# Substitutions in a minibinder against a Pyrobaculum PIN domain protein

The target is a PIN domain nucleic acid-binding protein from Pyrobaculum.

Target sequence: MLSASVFNIGEAASALDKKARQGELRGDAKTAVSLMLREMAILSRMGGLVLVPIGLRVVKASIRIALAHHLYIADALQIASCLRVRCEALYTADQALAEAAEKEGVKAYVLR

Starting binder sequence: MALIKIPKSKELNLASYAGILYLEFAIGGEGKSDEEIKEEVIKELEKEEDPDFKKMAEILKSFKHHFYQPDFIEILAERFKQ

The two are predicted to dock like this:
Amino acid sequence: MLSASVFNIGEAASALDKKARQGELRGDAKTAVSLMLREMAILSRMGGLVLVPIGLRVVKASIRIALAHHLYIADALQIASCLRVRCEALYTADQALAEAAEKEGVKAYVLR
Amino acid sequence: MALIKIPKSKELNLASYAGILYLEFAIGGEGKSDEEIKEEVIKELEKEEDPDFKKMAEILKSFKHHFYQPDFIEILAERFKQ
Repeated sequence: MLSASVFNIGEAASALDKKARQGELRGDAKTAVSLMLREMAILSRMGGLVLVPIGLRVVKASIRIALAHHLYIADALQIASCLRVRCEALYTADQALAEAAEKEGVKAYVLR
Repeated sequence: MALIKIPKSKELNLASYAGILYLEFAIGGEGKSDEEIKEEVIKELEKEEDPDFKKMAEILKSFKHHFYQPDFIEILAERFKQ
């Protein structure tokens, strides 16, 4: 089963807004975000997705991780979310994120 | 962006579904109150034949102000296990 943080939803929404402002979407950004959320709902209804909420516990862990490993807060948040839900693995194309995850005791795989 | 694999958890999955529905309806809802959005989530869950969705809908009915709690998904999941 896959997991995403509520922060990832915000990141995707910002990316869709950027594309809309650049004229790269057929519709407006709000419609694109609504369609993305509909797709996430379908996946979640089928048992394929869990959300990690961003509470103070996750924020505290992400700050520690960011400072310990010199990560952008968005990357540290991924590791903190994984620790919060006791994830089995983290998959990323980012080598530095995977290395920091391993140092935090999170099994990480670099996507090729 | 990272993909995170977790063990299967029905309660976390059902609570996450309620949270995703809330976001979808909140973003699509112009001027709707939090209670109106919560009612829409409850109605959507009640459409499902699977009694687990109906159970989650009943849990939401008893917690009128929970969508803004930082631990909303965890609270719902814990209540579902009880």

All structures and binding changes described here come from computational prediction, and none has been measured.

## I6L and P7Y

With I6L and P7Y in the starting binder, predicted binding is greatly reduced. Binder I6 lies on a strand, pairing its backbone with target M1 and packing against target M1, S3, V50, V85 and C87. The following loop residue, P7, rests on target E88. The mutant cannot be placed reliably on the target, so its contacts offer no explanation. The starting design remains the parent sequence, which is replaced only when a mutant improves on it.

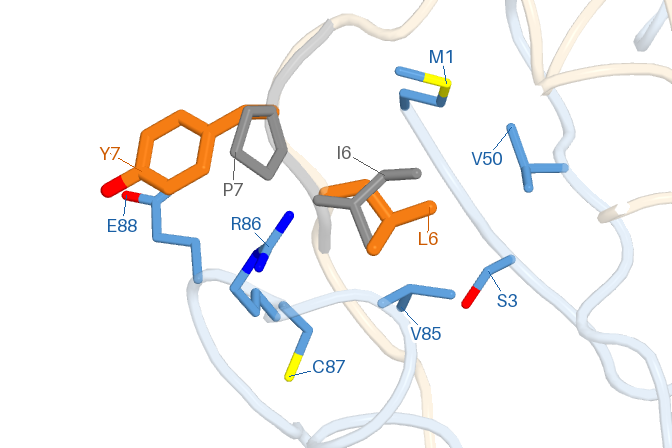
I6L and P7Y near target M1, V50, V85 and E88, with old side chains in gray, new ones in orange and target residues in blue. In every panel, a dashed line is a polar contact in that particular model; some don't hold up in repeat predictions, and the text doesn't count them.

## I6L and E48R

Pairing I6L with E48R also gives far weaker predicted binding, again without a dependable bound structure. In the parent sequence, binder loop residue E48 forms a salt bridge with target R45, a partner that arginine would be expected to repel. The recurrence of I6L suggests that the strand site is sensitive to side-chain branching, although neither mutant isolates it.

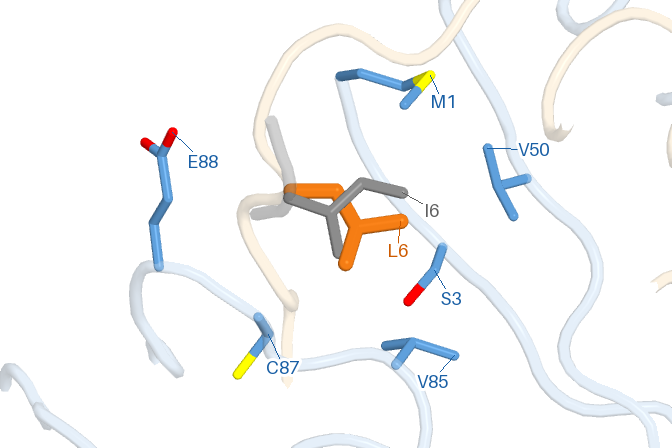
I6L beside target M1, S3, V50, V85 and C87.

## I6K and E24F

The I6K and E24F mutant is predicted to bind more weakly. Binder K6 retains the backbone pairing but loses packing against target S3, V50 and C87, and its charge seems ill suited to this largely nonpolar site. On the binder's first helix, F24 keeps contact with target L37 and R38 and reaches S34, but gives up the salt bridge from E24 to R38. Either change could be responsible.

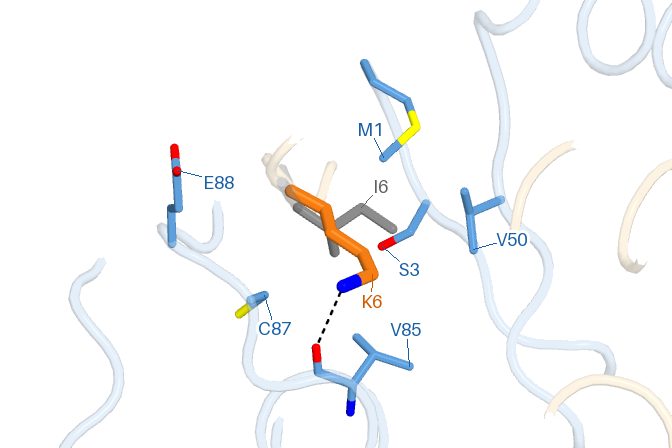
I6K near target M1, S3, V50, V85 and C87.

## E24L and G28E

Together, E24L and G28E improve predicted binding. Binder L24 packs against target S34, L37 and R38. One helical turn along, where glycine made no lasting contact, E28 lies against target S34 and takes over the salt bridge to R38. The pair plausibly divides the work, with a nonpolar residue covering L37 and an acid still meeting the arginine. This mutant becomes the parent sequence.

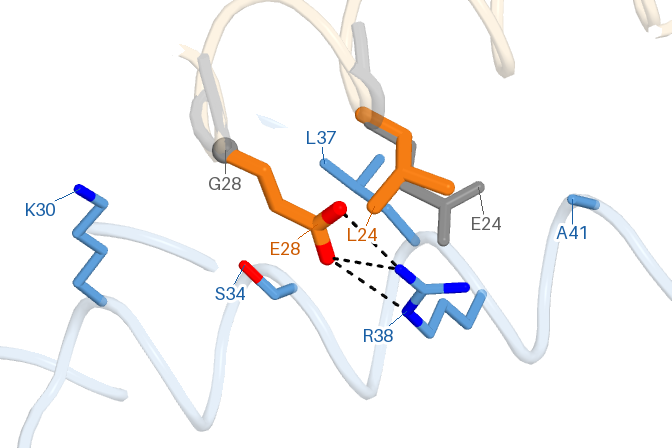
E24L and G28E facing target S34, L37 and R38.

## N13Y and I27A

Predicted binding is reduced by N13Y with I27A, both on the first helix. Binder N13 hydrogen bonds through its side chain to the backbone of target S44 and L49. Y13 touches target M1 and G47 and bonds to S44 through its own backbone, but the side-chain bonds are gone. Binder A27 only grazes target K30, against which isoleucine packed. Both losses may contribute.

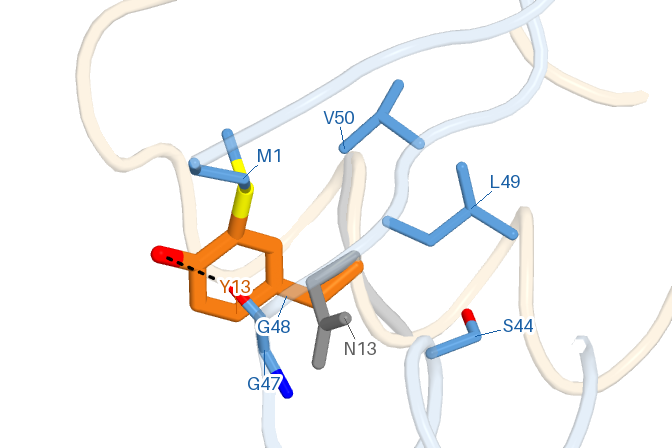
N13Y near target M1, S44, G47 and L49.

## P7E and L12E

The mutant carrying P7E and L12E has weaker predicted binding. Binder E7 brings a negative charge close to target E88, although binder K5 gains a salt bridge to that residue. On the first helix, E12 still touches target V50, but replaces a hydrophobic partner with a charged one. Charge repulsion and the cost of shielding a carboxylate from water are both possible causes.

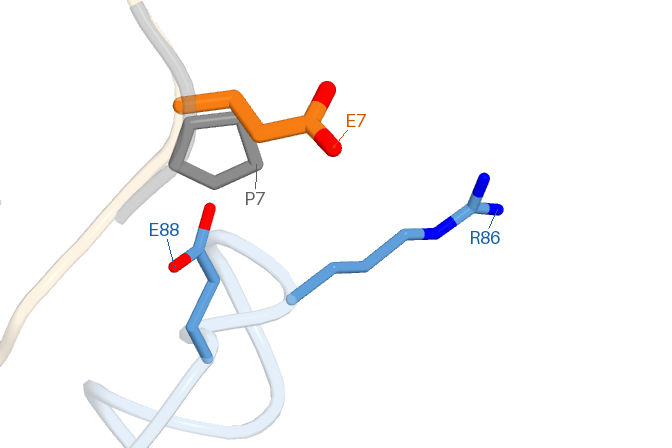
P7E beside target R86 and E88.

## Y17R and F53Y

Y17R combined with F53Y sharply reduces predicted binding. Binder Y17, on the first helix, lies across target A41, S44 and R45. Arginine makes hydrogen bonds to S44 and the A41 backbone, but places its positive charge near R45. On the third helix, binder Y53 hydrogen bonds to the backbone of target R45. The new bonds may fail to compensate for repulsion and the lost ring at position 17, though the substitutions are not tested separately.

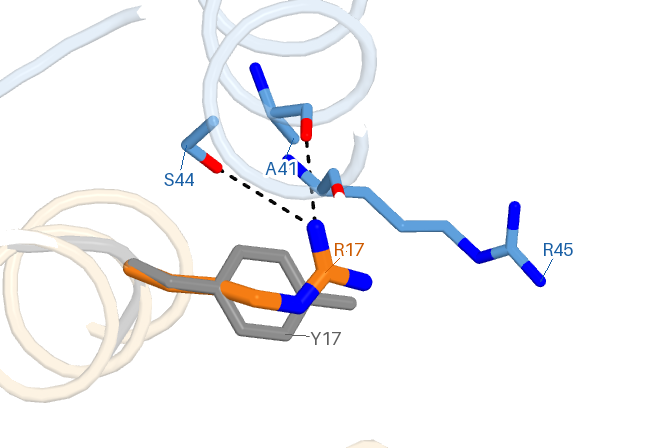
Y17R against target A41, S44 and R45.

## I27E

I27E leaves predicted binding essentially unchanged. Binder I27 packs against target K30, whereas glutamate forms a salt bridge with it and touches target V33, S34 and L37. Meanwhile, binder L24 loses contact with target S34. An added ion pair need not yield a net gain, perhaps because both charges are already well solvated. The parent sequence keeps I27.

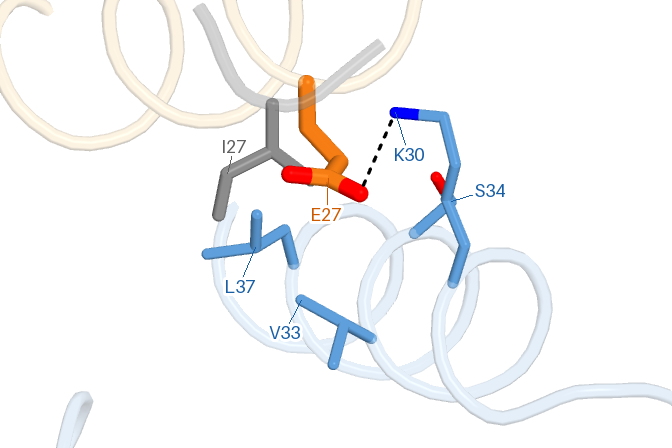
I27E near target K30, V33, S34 and L37.

## N13D

With N13D alone, the binder is predicted to bind much more weakly. D13 touches target M1 and G47, but the hydrogen bonds to the backbone of target S44 and L49 disappear. Aspartate is close to asparagine in shape, yet lacks the amide group that can donate to backbone carbonyls. A need for that donor would fit both this mutant and the one containing Y13.

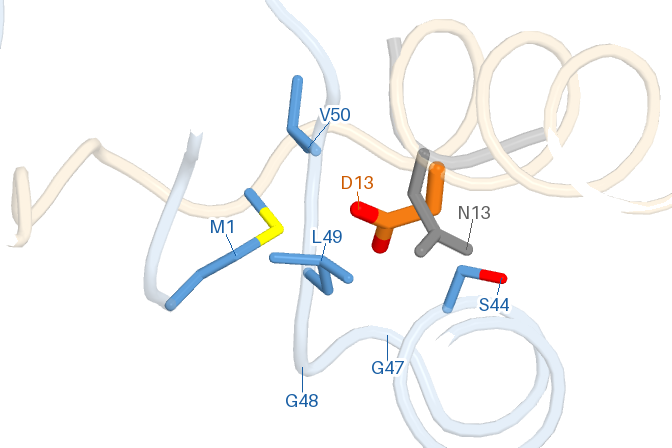
N13D beside target S44, G47 and L49.

## I4H

Predicted binding is improved by I4H. On the binder strand, I4 pairs its backbone with target S3 and packs against target C82 and C87. Histidine preserves these interactions, extends the packing to target S3, S81 and L90, and hydrogen bonds to S3 and the backbone of Q78. The binder's M1 also gains contacts with target E11, A12 and T92. A ring with polar nitrogens apparently suits a site that mixes nonpolar surface with hydrogen-bonding groups. H4 joins the parent sequence.

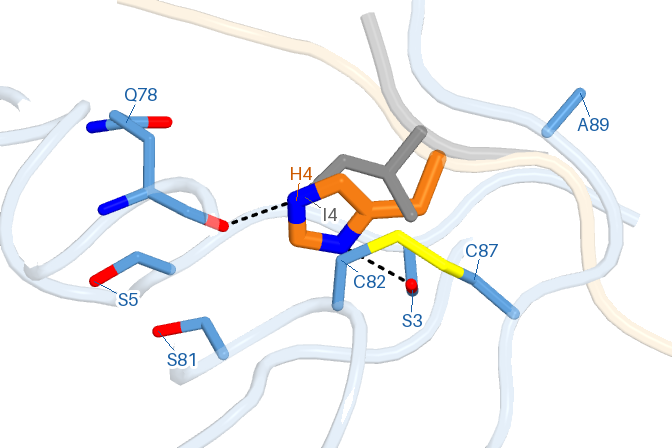
I4H among target S3, Q78, S81, C82 and C87.

## I6V

The single substitution I6V reduces predicted binding. Valine keeps the strand pairing and most of the packing but, being one carbon shorter, no longer reaches target V50. The binder's M1 also loses its recently gained contacts. Taken with the leucine and lysine mutants, this suggests that both the length and the branching of isoleucine matter here.

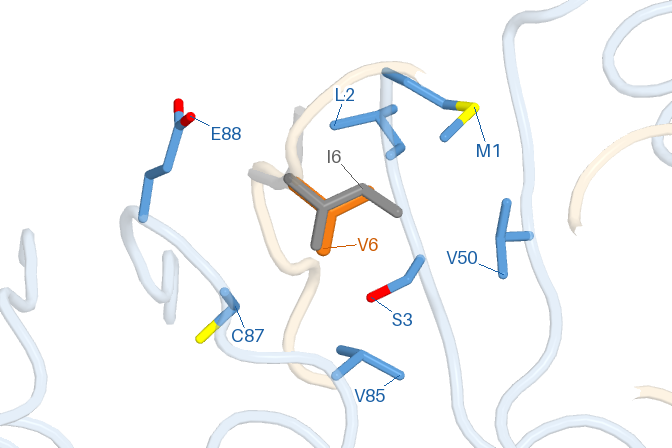
I6V near target M1, V50, V85 and C87.

## K5E and E28I

K5E together with E28I is predicted to weaken binding. Binder E5 maintains the backbone pairing with target E88 and A89 and hydrogen bonds to Y91, but sets its charge near that of E88. Binder I28 scarcely reaches target S34 or R38, and the salt bridge to R38 is lost. Both changes appear to worsen charge complementarity.

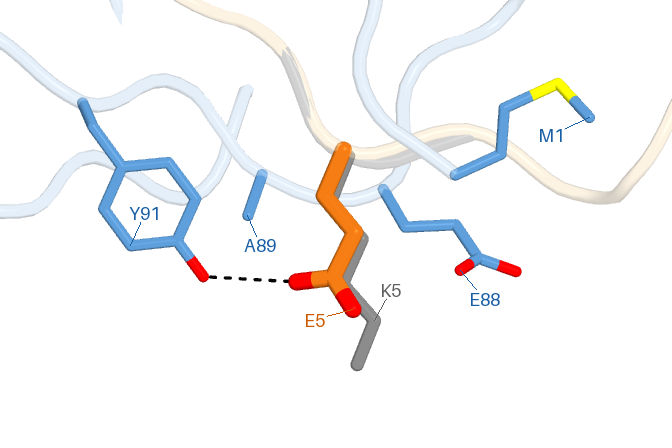
K5E beside target E88, A89 and Y91.

## S9N and L24I

The S9N and L24I mutant is predicted to bind more tightly. Binder position 9, in the loop after the strand, makes only marginal contact with the target as either residue. I24 keeps the packing against target L37 and R38 but releases S34, to which binder E28 now hydrogen bonds. These small shifts do not clearly explain the gain. Both substitutions are carried forward.

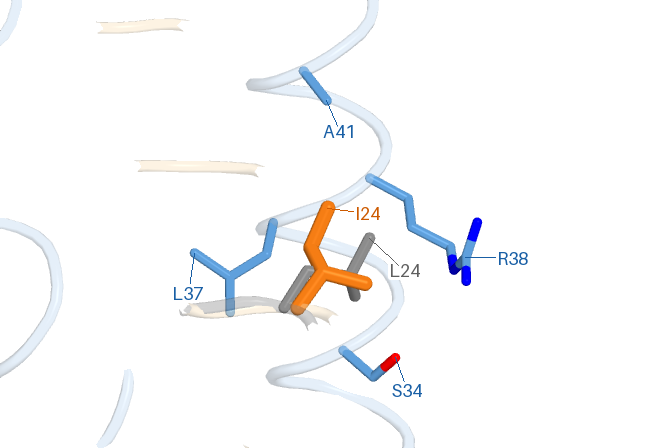
L24I facing target S34, L37 and R38.

## I27V and E74F

Predicted binding improves with I27V and E74F. Binder V27 preserves the packing and backbone hydrogen bond to target K30. On the fourth helix, binder E74 touches target P53 and forms a salt bridge with R84; phenylalanine gives up that bridge and packs against P53, R84 and V85. Covering this nonpolar surface may be worth more than the ion pair, although a contribution from V27 cannot be excluded. The parent sequence takes both substitutions.

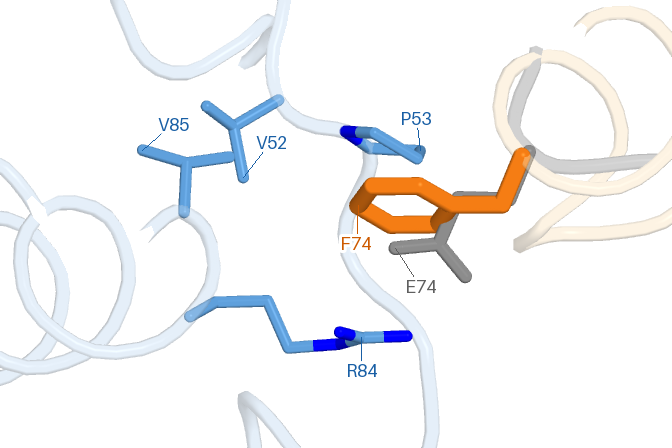
E74F against target P53, R84 and V85.

## P7D

P7D makes no appreciable difference to predicted binding. Binder D7 loses proline's packing against target E88 and puts a like charge nearby, while binder K5 gains a salt bridge to E88. These effects may cancel. The tolerance of an acid here hints that L12E was the costlier half of the earlier P7E and L12E mutant. P7 is retained.

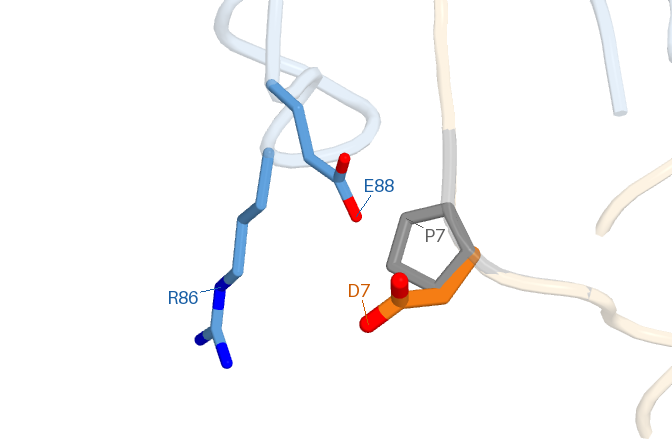
P7D near target R86 and E88.

## A2L and K5A

For A2L with K5A, predicted binding is reduced. Binder A2, just before the strand, packs against target Q78 and L90 and makes backbone hydrogen bonds to N8 and Q78. Leucine touches target T92 but loses L90 and the bond to Q78, and the binder's M1 loses its bond to T92. Binder A5 keeps the strand pairing but no longer packs against target A89. Crowding at position 2 and reduced packing at position 5 could each matter.

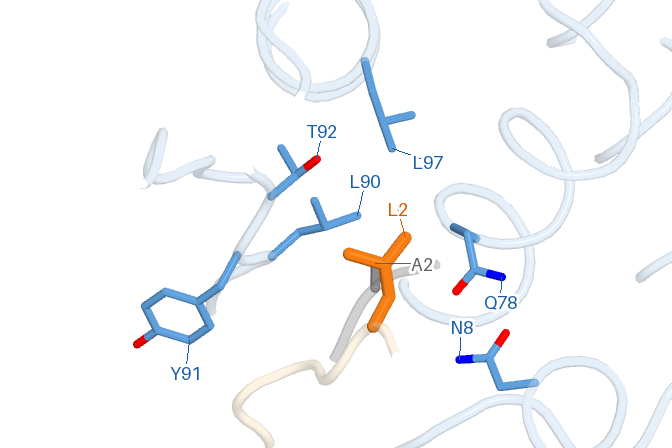
A2L among target N8, Q78, L90 and T92.

## A2Q and K5L

A2Q with K5L produces a large drop in predicted binding. Binder Q2 reaches target L97 and hydrogen bonds to T92, yet loses the same L90 and Q78 interactions as leucine. The bond from the binder's M1 to target T92 is again absent. Binder L5 stays paired but loses packing against target Y91. The repeated pattern suggests that larger residues at position 2 displace the binder's N-terminus, though position 5 changes in both mutants.

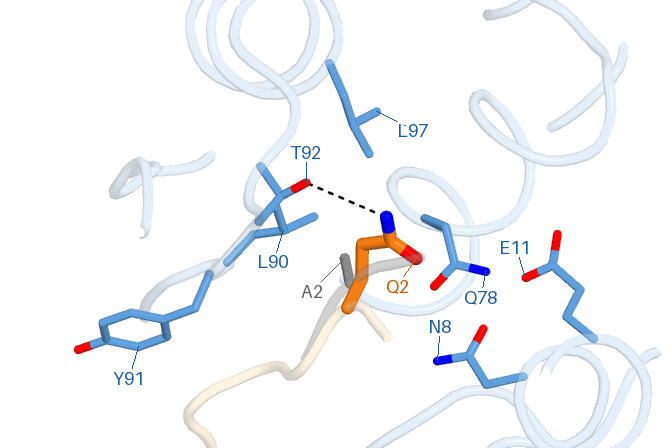
A2Q near target N8, Q78, L90, T92 and L97.

## L3W and I20R

The L3W and I20R mutant is predicted to bind far more weakly. On the binder strand, W3 retains the backbone pairing with target Y91 and adds packing against A4 and L49. On the first helix, I20 covers target M40, A41 and L51. Arginine keeps only L51 of these, hydrogen bonding instead to S44 and the L49 backbone, while neighboring binder residues S16 and Y17 also lose interactions. A charge in this hydrophobic patch is a likely cause, but the bulk of tryptophan may contribute.

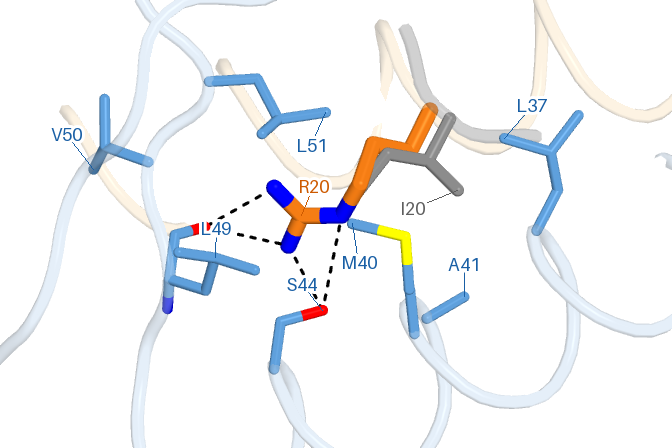
I20R near target M40, A41, S44, L49 and L51.

## The final design

The best design overall is the parent sequence established by I27V and E74F. It differs from the start by I4H, S9N, E24I, I27V, G28E and E74F, and is predicted to bind much more tightly, with a confidently modelled interface.

Final binder sequence: MALHKIPKNKELNLASYAGILYLIFAVEGEGKSDEEIKEEVIKELEKEEDPDFKKMAEILKSFKHHFYQPDFIFILAERFKQ

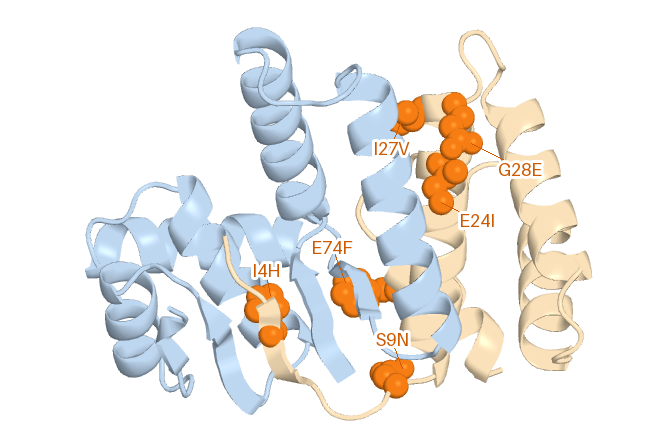
The final complex, with the target in pale blue, the binder in pale orange and the side chains that differ from the start as orange spheres.

## What the predictions favor against this target

The predictions favor a binder strand, residues 3 to 6, whose backbone pairs with target M1 and S3 on one side and E88, A89 and Y91 on the other. Histidine at binder position 4 supplies both packing and hydrogen bonds, and isoleucine at position 6 reaches across target V50, V85 and C87. The designs with the best predicted binding also keep a small alanine at position 2 and lysine at position 5.

Along the binder's first helix, position 13 favors asparagine, whose amide bonds to the target backbone. The remaining preferences come mainly from paired substitutions and are less certain: nonpolar residues at 12, 20 and 24 against target V50, M40, L51 and L37, tyrosine at 17, and glutamate at 28 for target R38. Beyond that helix, the final design keeps E48 opposite target R45 and places F74 over target P53, R84 and V85. Binder positions 7 and 27 tolerate an acid without predicted benefit.

The changes to avoid are shortening or reshaping binder I6, removing the amide of N13 and, more tentatively, enlarging A2, putting charges on the hydrophobic patches or bringing positive residues near target R45. Extra hydrogen bonds and salt bridges are no guarantee of tighter predicted binding, particularly when they displace existing nonpolar packing.